How do you grip a helical protein surface where leucines, an isoleucine and a tyrosine lie among charged glutamates and arginines? Covering nonpolar side chains is favorable, but taking water from their charged neighbors costs energy unless they gain new partners. That was the problem posed by this site on the type I-E CRISPR-associated protein Cse2/CasB from Sphingomonas. Every structure and outcome here was computed, and nothing was measured at the bench.

The target was: MVEISKQFGSRDRDLRGAPPTMSSGDRAALRRMDLKREHVVDVAVIKLLTEVKIPRHVQMLDWQRWRMIAHIAAILSGTGKLTAHAPFRRFGAVLNEAGYSENRLLRLLSTHGDALYDQVYRATRIIAQKGKQPVDLWTMYHLLDPDQKQAERARIRIAQDYYTAEVADKGDVE

The starting binder, a nanobody, was: QVQLVESGGGLVQAEGSLRLSCLVSGDISNAVFVGWYRQAPGKQREFVARIIMERVIQYADSVRGRFTISKDNSKKTLYLQMGSLQPEDTAVYYCRLGGRDSYWGQGTQVTVSS

The predicted pose of the binder on its target:
Amino acid sequence: MVEISKQFGSRDRDLRGAPPTMSSGDRAALRRMDLKREHVVDVAVIKLLTEVKIPRHVQMLDWQRWRMIAHIAAILSGTGKLTAHAPFRRFGAVLNEAGYSENRLLRLLSTHGDALYDQVYRATRIIAQKGKQPVDLWTMYHLLDPDQKQAERARIRIAQDYYTAEVADKGDVE
Amino acid sequence: QVQLVESGGGLVQAEGSLRLSCLVSGDISNAVFVGWYRQAPGKQREFVARIIMERVIQYADSVRGRFTISKDNSKKTLYLQMGSLQPEDTAVYYCRLGGRDSYWGQGTQVTVSS
């Protein structure tokens, strides 16, 4: 996830002269992709996953999850001036910081299958609009796991972190 | 559709004990948590205790160590064992199921006399 997040770095921020690894056109394509078009070749996704050295057979096993992660990272990175991923920024806590309502949380945690992708997209948009990135992308990857045991563990973690932040005192960090 | 029916409320002296019950009926397959909330007169409804995803138990700081939440899945019943009761515990106690839809019971009155 750190390597994926780095692919969205701003050209204006690389004072060492190193070129960006993805074009602005590729980043825009990732922000605008339609995940419901499953039969379309997502060239920008393939470029991203190959650049971070994810083996092709792994890409194929988890193709829809990787498409979603690439899309999330692009949304959270904006025009490349924002960092999408940090492992210490727990998804449930970031949702609470962003003002993600309890009703929305309960809907997210009770949603399964393909409809879950829509809920994760909506959660991502709220985080981006409130400027609460970075966030742990691994939690969202595990939440989308077709293995129900892995997805359940992610749901439990998200709930714990959200409700722990709910009972925290008035000194919340923005 | 889910229905929640509380019972076990009443009048008790300070330092006393009560056990509240909540009978849960209907389809709970999408439940995220079950729990207890309370509302004192003129105050907002507040969290007391909940069981998240059948595994994680949380208590409000004001009741930690005095109250115990539990459930019996065979009886479809959620319990709140309340010990060391104080006058400030006086409230209407509500059972809640949170999930895709949120459900509340009708409430049961608990009154703690000094």
């Amino acid at each position: 996830m750190v390597e994926i997040s780095k692919q969205f770095g701003s050209r204006d921020r690389d004072l060492r002269g190193a070129p960006p690894t993805m074009s602005s056109g590729d980043r825009a394509a990732l922000r605008r992709m339609d995940l419901k078009r499953e039969h379309v070749v997502d060239v920008a996704v393939i470029k991203l996953l190959t650049e971070v050295k994810i083996p092709r057979h792994v890409q194929m096993l988890d193709w829809q999850r990787w498409r979603m992660i690439a899309h999330i990272a692009a949304i959270l990175s904006g025009t490349g001036k924002l960092t999408a991923h940090a492992p210490f920024r727990r998804f449930g806590a970031v949702l609470n910081e962003a003002g993600y309502s309890e009703n929305r949380l309960l809907r997210l945690l009770s949603t399964h299958g393909d409809a879950l992708y829509d809920q994760v997209y909506r959660a991502t948009r709220i985080i981006a609009q409130k400027g609460k990135q970075p966030v742990d992308l691994w939690t969202m990857y595990h939440l989308l796991d077709p293995d129900q045991k892995q997805a359940e563990r992610a749901r439990i973690r998200i709930a714990q972190d959200y409700y722990t932040a709910e009972v925290a005192d008035k000194g919340d960090v923005e | 559709q889910v229905q929640l029916v509380e019972s076990g409320g009443g009048l008790v002296q300070a330092e006393g004990s009560l056990r509240l019950s909540c009978l849960v009926s209907g389809d709970i397959s999408n439940a995220v948590f079950v729990g207890w909330y309370r509302q004192a007169p003129g105050k907002q409804r507040e969290f007391v205790a909940r069981i998240i995803m059948e595994r994680v138990i949380q208590y409000a700081d004001s009741v930690r160590g005095r109250f115990t939440i539990s459930k019996d899945n065979s009886k479809k019943t959620l319990y709140l064992q309340m010990g060391s009761l104080q006058p400030e515990d006086t409230a209407v106690y509500y059972c809640r199921l949170g999930g895709r839809d949120s459900y509340w019971g009708q409430g049961t009155q608990v009154t703690v006399s000094s």

Residues were numbered sequentially along each chain, without an antibody scheme. Each step made one or more swaps in the best design so far.

## Step 1: Arg55

With valine in place of Arg55, in the binder's CDR2 loop, the design ranked lower and was set aside. The arginine had rested against target Ile156. Valine may have been too short to reach it, though the variant's position on the target was uncertain.

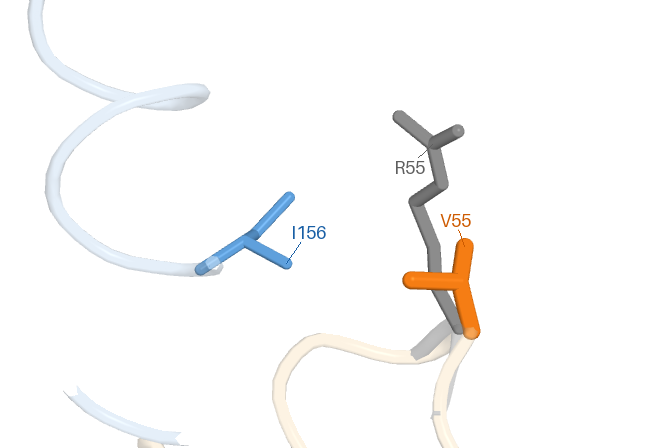
Valine (orange) in place of Arg55 (gray), laid onto the earlier pose, with target Ile156 (blue). The close-ups each come from a single predicted structure, whose polar contacts are dashed; the text follows the consensus of the predictions, so the two can differ.

## Step 2: Arg96

Isoleucine in place of Arg96, in CDR3, was predicted to bind far more weakly. Arginine had formed a salt bridge with target Glu102, which isoleucine cannot do. That loss was a likely cause, although no reliable complex emerged to confirm it.

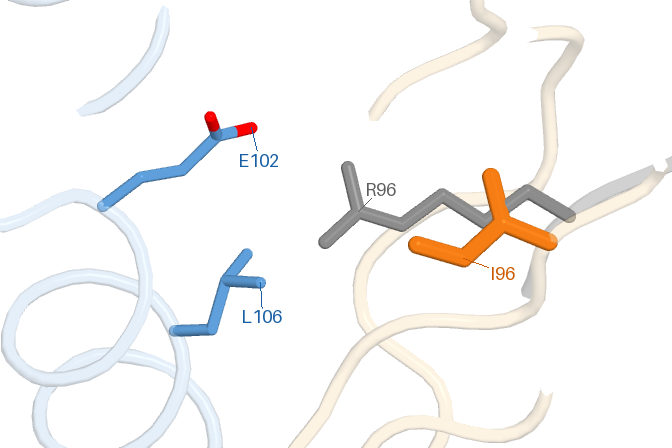
Isoleucine in place of Arg96, with target Glu102 and Leu106.

## Step 3: Gln58

Glutamate in place of Gln58, in CDR2, ranked far worse. Glutamine had only grazed target Gln160, Tyr163 and Thr164, yet the variant could not be placed with confidence. Since the shape hardly changed, the new negative charge was the natural suspect.

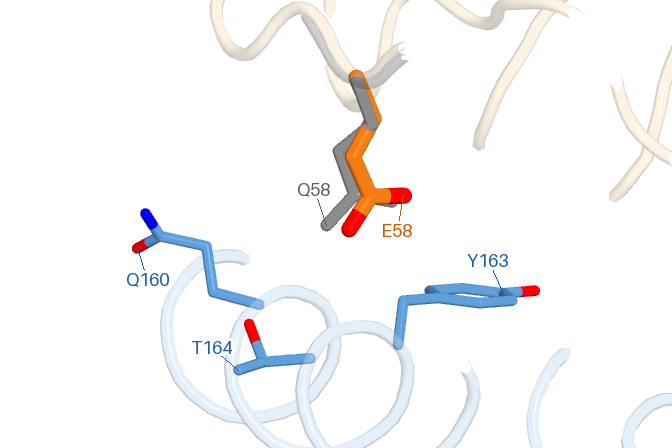
Glutamate in place of Gln58, laid onto the earlier pose, with target Gln160, Tyr163 and Thr164.

## Step 4: Ile52

A nanobody with tyrosine in place of Ile52, in CDR2, was expected to be a much weaker binder. Isoleucine had leaned on target Tyr163. The new contacts were unresolved, but a large, flat ring may have fitted poorly where a branched side chain had sat.

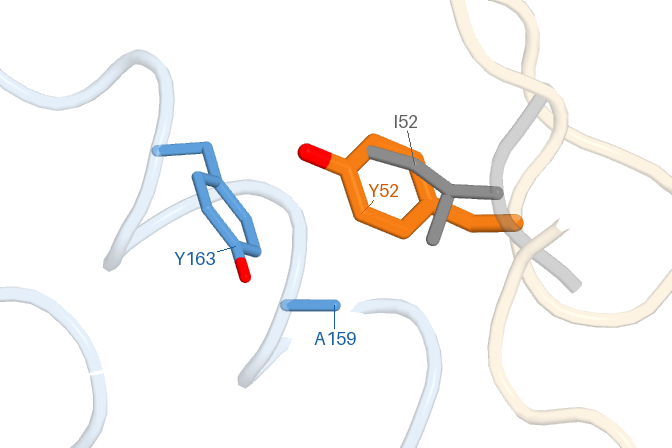
Tyrosine in place of Ile52, with target Ala159 and Tyr163.

## Step 5: Arg50, Arg55 and Gln58

Serine in place of Arg50, tyrosine in place of Arg55 and leucine in place of Gln58, all in CDR2, together ranked lower. Arg50 had lain against target Tyr163 and paired with Glu166, a salt bridge serine cannot make. With no dependable structure and three simultaneous swaps, the blame could not be assigned.

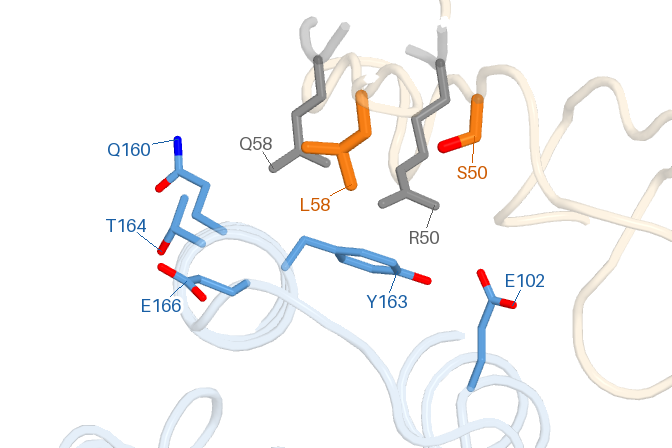
Leucine in place of Gln58 and serine in place of Arg50, with target Glu102, Gln160, Tyr163, Thr164 and Glu166.

## Step 6: Gly98

Serine in place of Gly98, in CDR3, ranked far lower. Glycine had merely brushed target Leu106, and the variant's placement was unclear, so contacts explained little. Perhaps the loop needed a backbone shape that glycine adopts more easily.

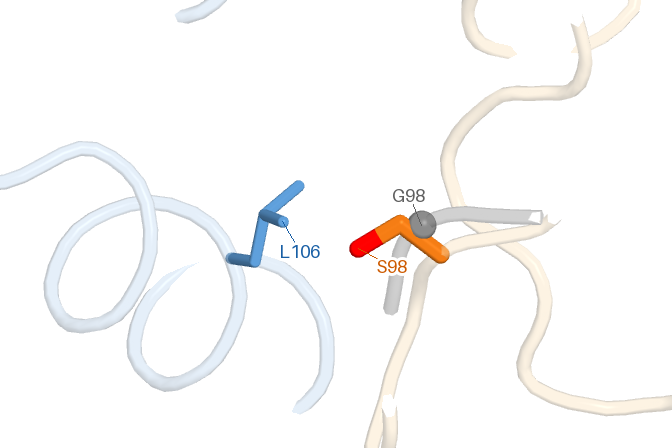
Serine in place of Gly98, laid onto the earlier pose, with target Leu106.

## Step 7: Phe33, Ile52 and Gly98

Tryptophan in place of Phe33, threonine in place of Ile52 and aspartate in place of Gly98 gave a design predicted to bind far more weakly. Phe33, in CDR1, had spanned target Leu106 and Tyr163. No trustworthy arrangement emerged, and since the other two positions had already proved sensitive, tryptophan could not be singled out.

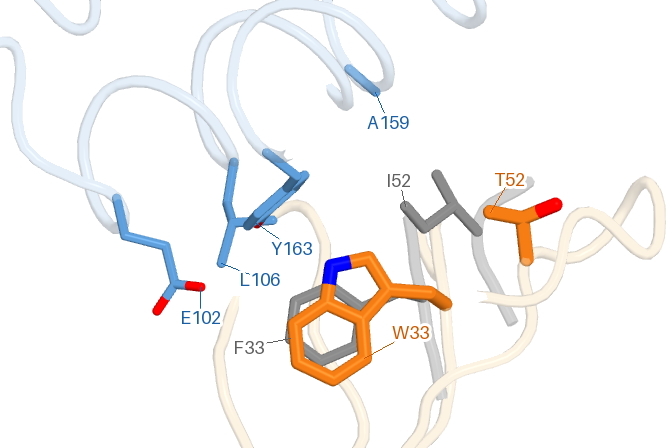
Tryptophan in place of Phe33 and threonine in place of Ile52, laid onto the earlier pose, with target Glu102, Leu106, Ala159 and Tyr163.

## Step 8: Asn30

Glycine in place of Asn30, in CDR1, left the ranking essentially unchanged. Both residues only skimmed target Ser110, suggesting that the side chain contributed little here. The swap was not kept.

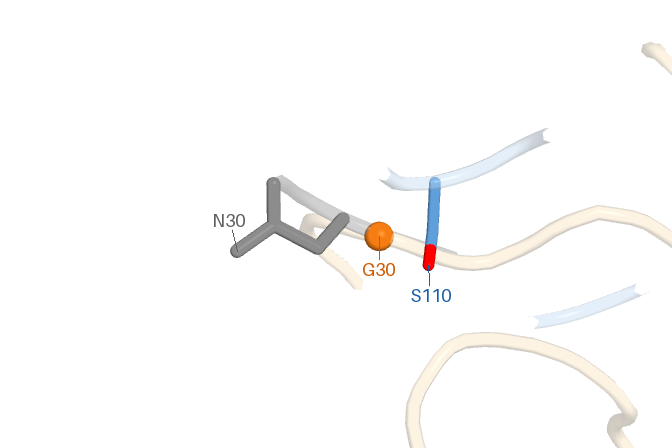
Glycine in place of Asn30, with target Ser110.

## Step 9: Val32

With leucine in place of Val32, also in CDR1, the design ranked far worse. Valine had nestled against target Leu106 and Leu109. Leucine is nonpolar too, so its extra length or different branching probably mattered, though its contacts could not be established.

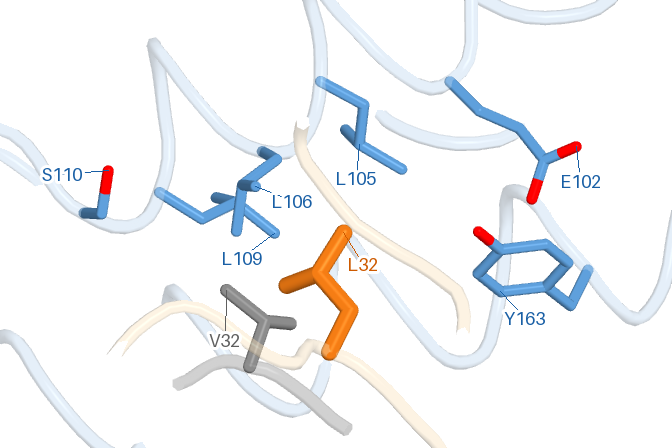
Leucine in place of Val32, with target residues including Leu105, Leu106 and Leu109.

## Step 10: Asn30, Ile52 and Arg96

Combining glycine in place of Asn30, histidine in place of Ile52 and asparagine in place of Arg96 was expected to give a much weaker binder. Its position was uncertain. Glycine alone had been neutral, so suspicion fell on losing Ile52's contact with target Tyr163 and Arg96's bridge to target Glu102. The starting nanobody remained the best design so far.

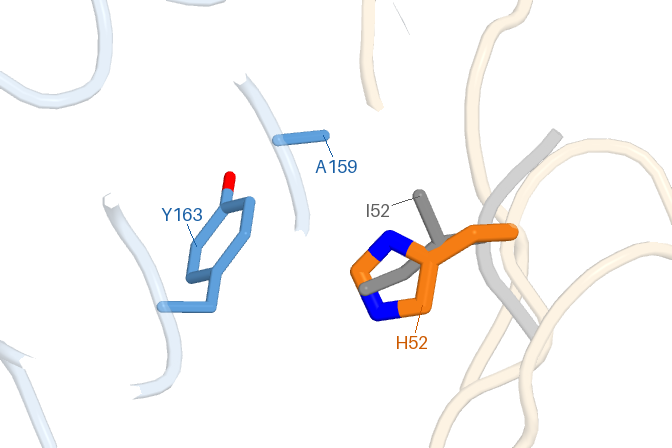
Histidine in place of Ile52, laid onto the earlier pose, with target Ala159 and Tyr163.

## Step 11: Met53

With phenylalanine in place of Met53, in CDR2, the design was predicted to bind far more tightly. Methionine had touched target Arg155 and Ile156; the ring kept both and added Leu109 and Ala159. A broad, rigid side chain apparently filled this largely nonpolar patch more completely. This became the best design so far.

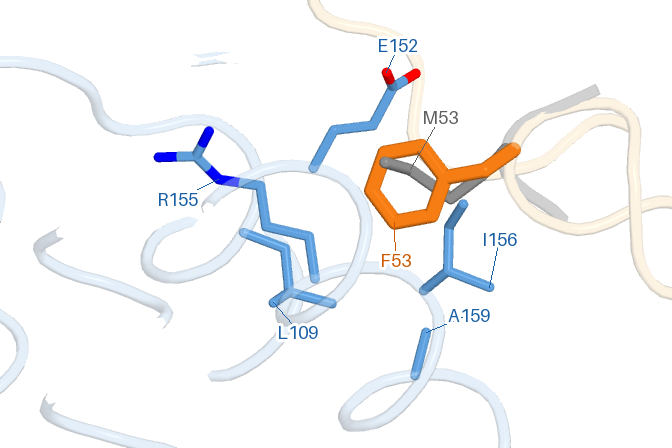
Phenylalanine in place of Met53, with target Leu109, Glu152, Arg155, Ile156 and Ala159.

## Step 12: Ile52

Valine in place of Ile52, next door, ranked far lower and was dropped. Isoleucine by now sat against target Ala159 and Tyr163, while the variant had no well-defined placement. Both a smaller and a larger residue had fared badly, suggesting a close fit of shape.

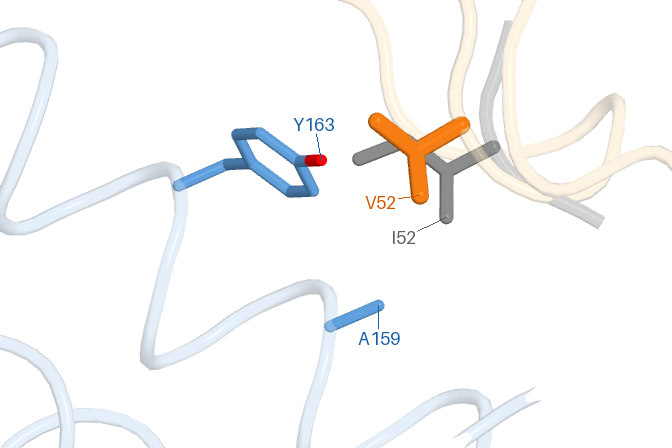
Valine in place of Ile52, with target Ala159 and Tyr163.

## Step 13: Gly99

Serine in place of Gly99, in CDR3, ranked higher and was carried forward. Glycine had lightly touched target Leu106 and Ser110, whereas serine made a backbone hydrogen bond to Ser110. That bond plausibly steadied the loop against the helix.

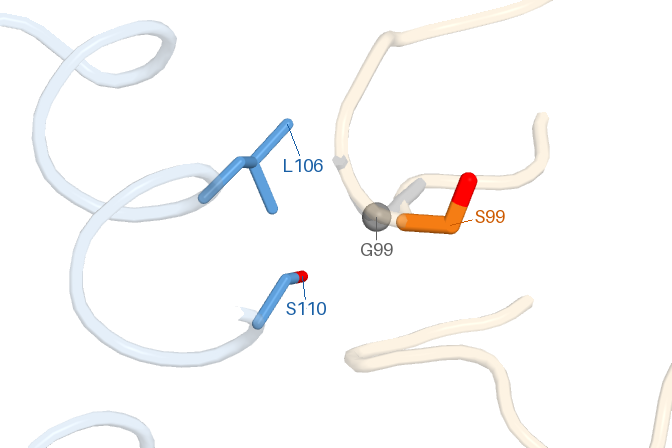
Serine in place of Gly99, with target Leu106 and Ser110.

## Step 14: Ser99

Tryptophan in place of Ser99 ranked far worse, so serine stayed. The hydrogen bond disappeared, leaving only glancing contact with target Leu106 and Ser110. The bulky ring may have shifted the loop without finding a surface to cover.

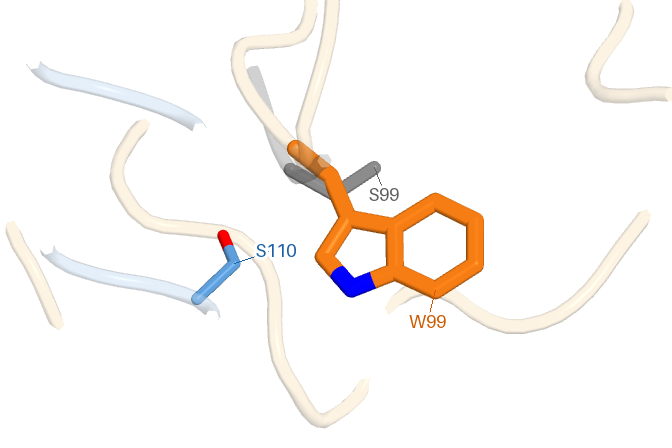
Tryptophan in place of Ser99, with target Ser110.

## Step 15: Ile57, Tyr59 and Arg100

Threonine in place of Ile57 and leucine in place of Tyr59, in CDR2, with proline in place of Arg100, in CDR3, ranked better. All three were kept. Before and after, position 57 had no consistent target contact, and position 59 just brushed target Val167. Arg100 had made a backbone hydrogen bond to target Ser110; proline instead lay against Leu106, Arg107 and Ser110.

Elsewhere, binder Ile52 traded target Tyr163 for Gln160, binder Val56 gained target Ile156, binder Asp61 gained target Val167, and binder Phe53 lost target Ala159. Proline's packing and stiffness offered a tempting explanation, but no variant isolated it.

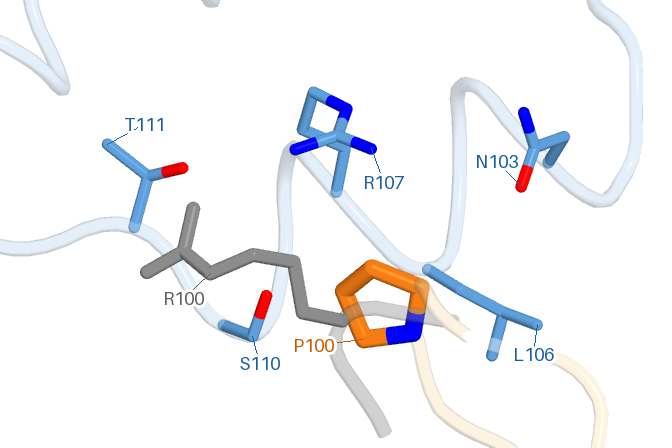
Proline in place of Arg100, with target Asn103, Leu106, Arg107, Ser110 and Thr111.

## Step 16: Phe33, Arg50 and Ser99

Threonine in place of Phe33, glutamine in place of Arg50 and leucine in place of Ser99 gave far weaker predicted binding, and were discarded. They removed the ring against target Leu106 and Tyr163 and the charge paired with Glu166. Binder Ser99 had by then only grazed target Leu106. The variant could not be reliably positioned, and the effects could not be separated.

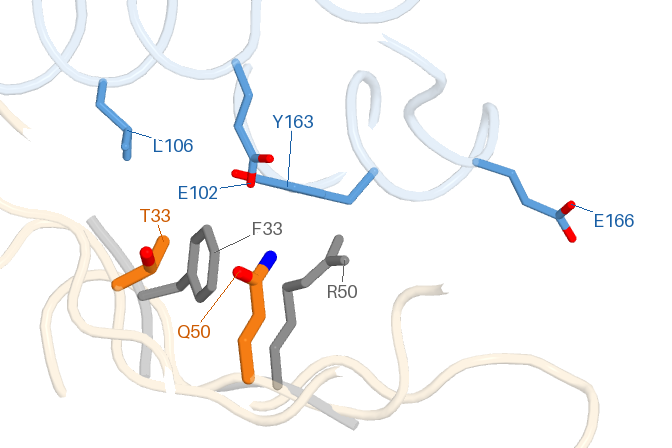
Threonine in place of Phe33 and glutamine in place of Arg50, with target Glu102, Leu106, Tyr163 and Glu166.

## What the target wanted

The overall best design came from step 15: QVQLVESGGGLVQAEGSLRLSCLVSGDISNAVFVGWYRQAPGKQREFVARIIFERVTQLADSVRGRFTISKDNSKKTLYLQMGSLQPEDTAVYYCRLGSPDSYWGQGTQVTVSS

Carrying Phe53, Thr57, Leu59, Ser99 and Pro100, it ranked far higher than the start, and its interface was predicted with confidence.

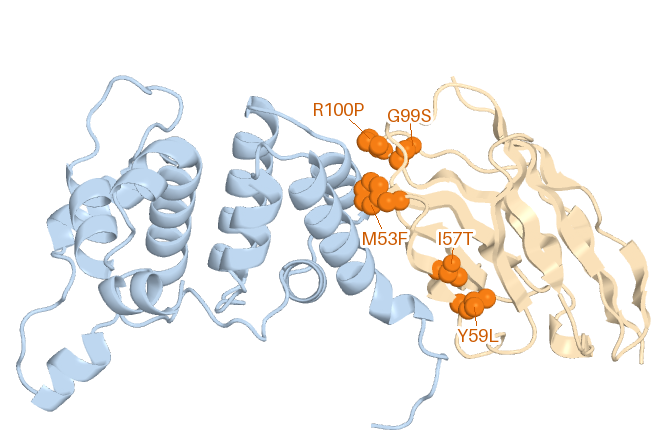
The whole final complex, with the target pale blue, the binder pale orange and side chains that differ from the start as orange spheres.

So what did the predictions favor? At the center, they favored closely fitted nonpolar side chains: a small Val32 against target Leu106 and Leu109, a branched Ile52 against target Ala159 and Gln160, and an aromatic Phe53 against target Leu109, Arg155 and Ile156. Binder Phe33, never changed alone, covered target Leu106 and Tyr163.

Around that center, they favored positive charges facing glutamates, with binder Arg96, Arg50 and Arg55 paired with target Glu102, Glu166 and Glu152, respectively. The evidence was strongest for Arg96. The binder's framework joined in, with Tyr37, Phe47, Asp61 and Ser62 meeting the target from Glu166 to Asp169. In CDR3, the predictions favored glycine at 98, serine at 99 and, less certainly, proline at 100.

They disfavored removing those arginines, placing a negative charge at 58, lengthening Val32, reshaping Ile52, or adding a side chain at 98 or a bulky ring at 99.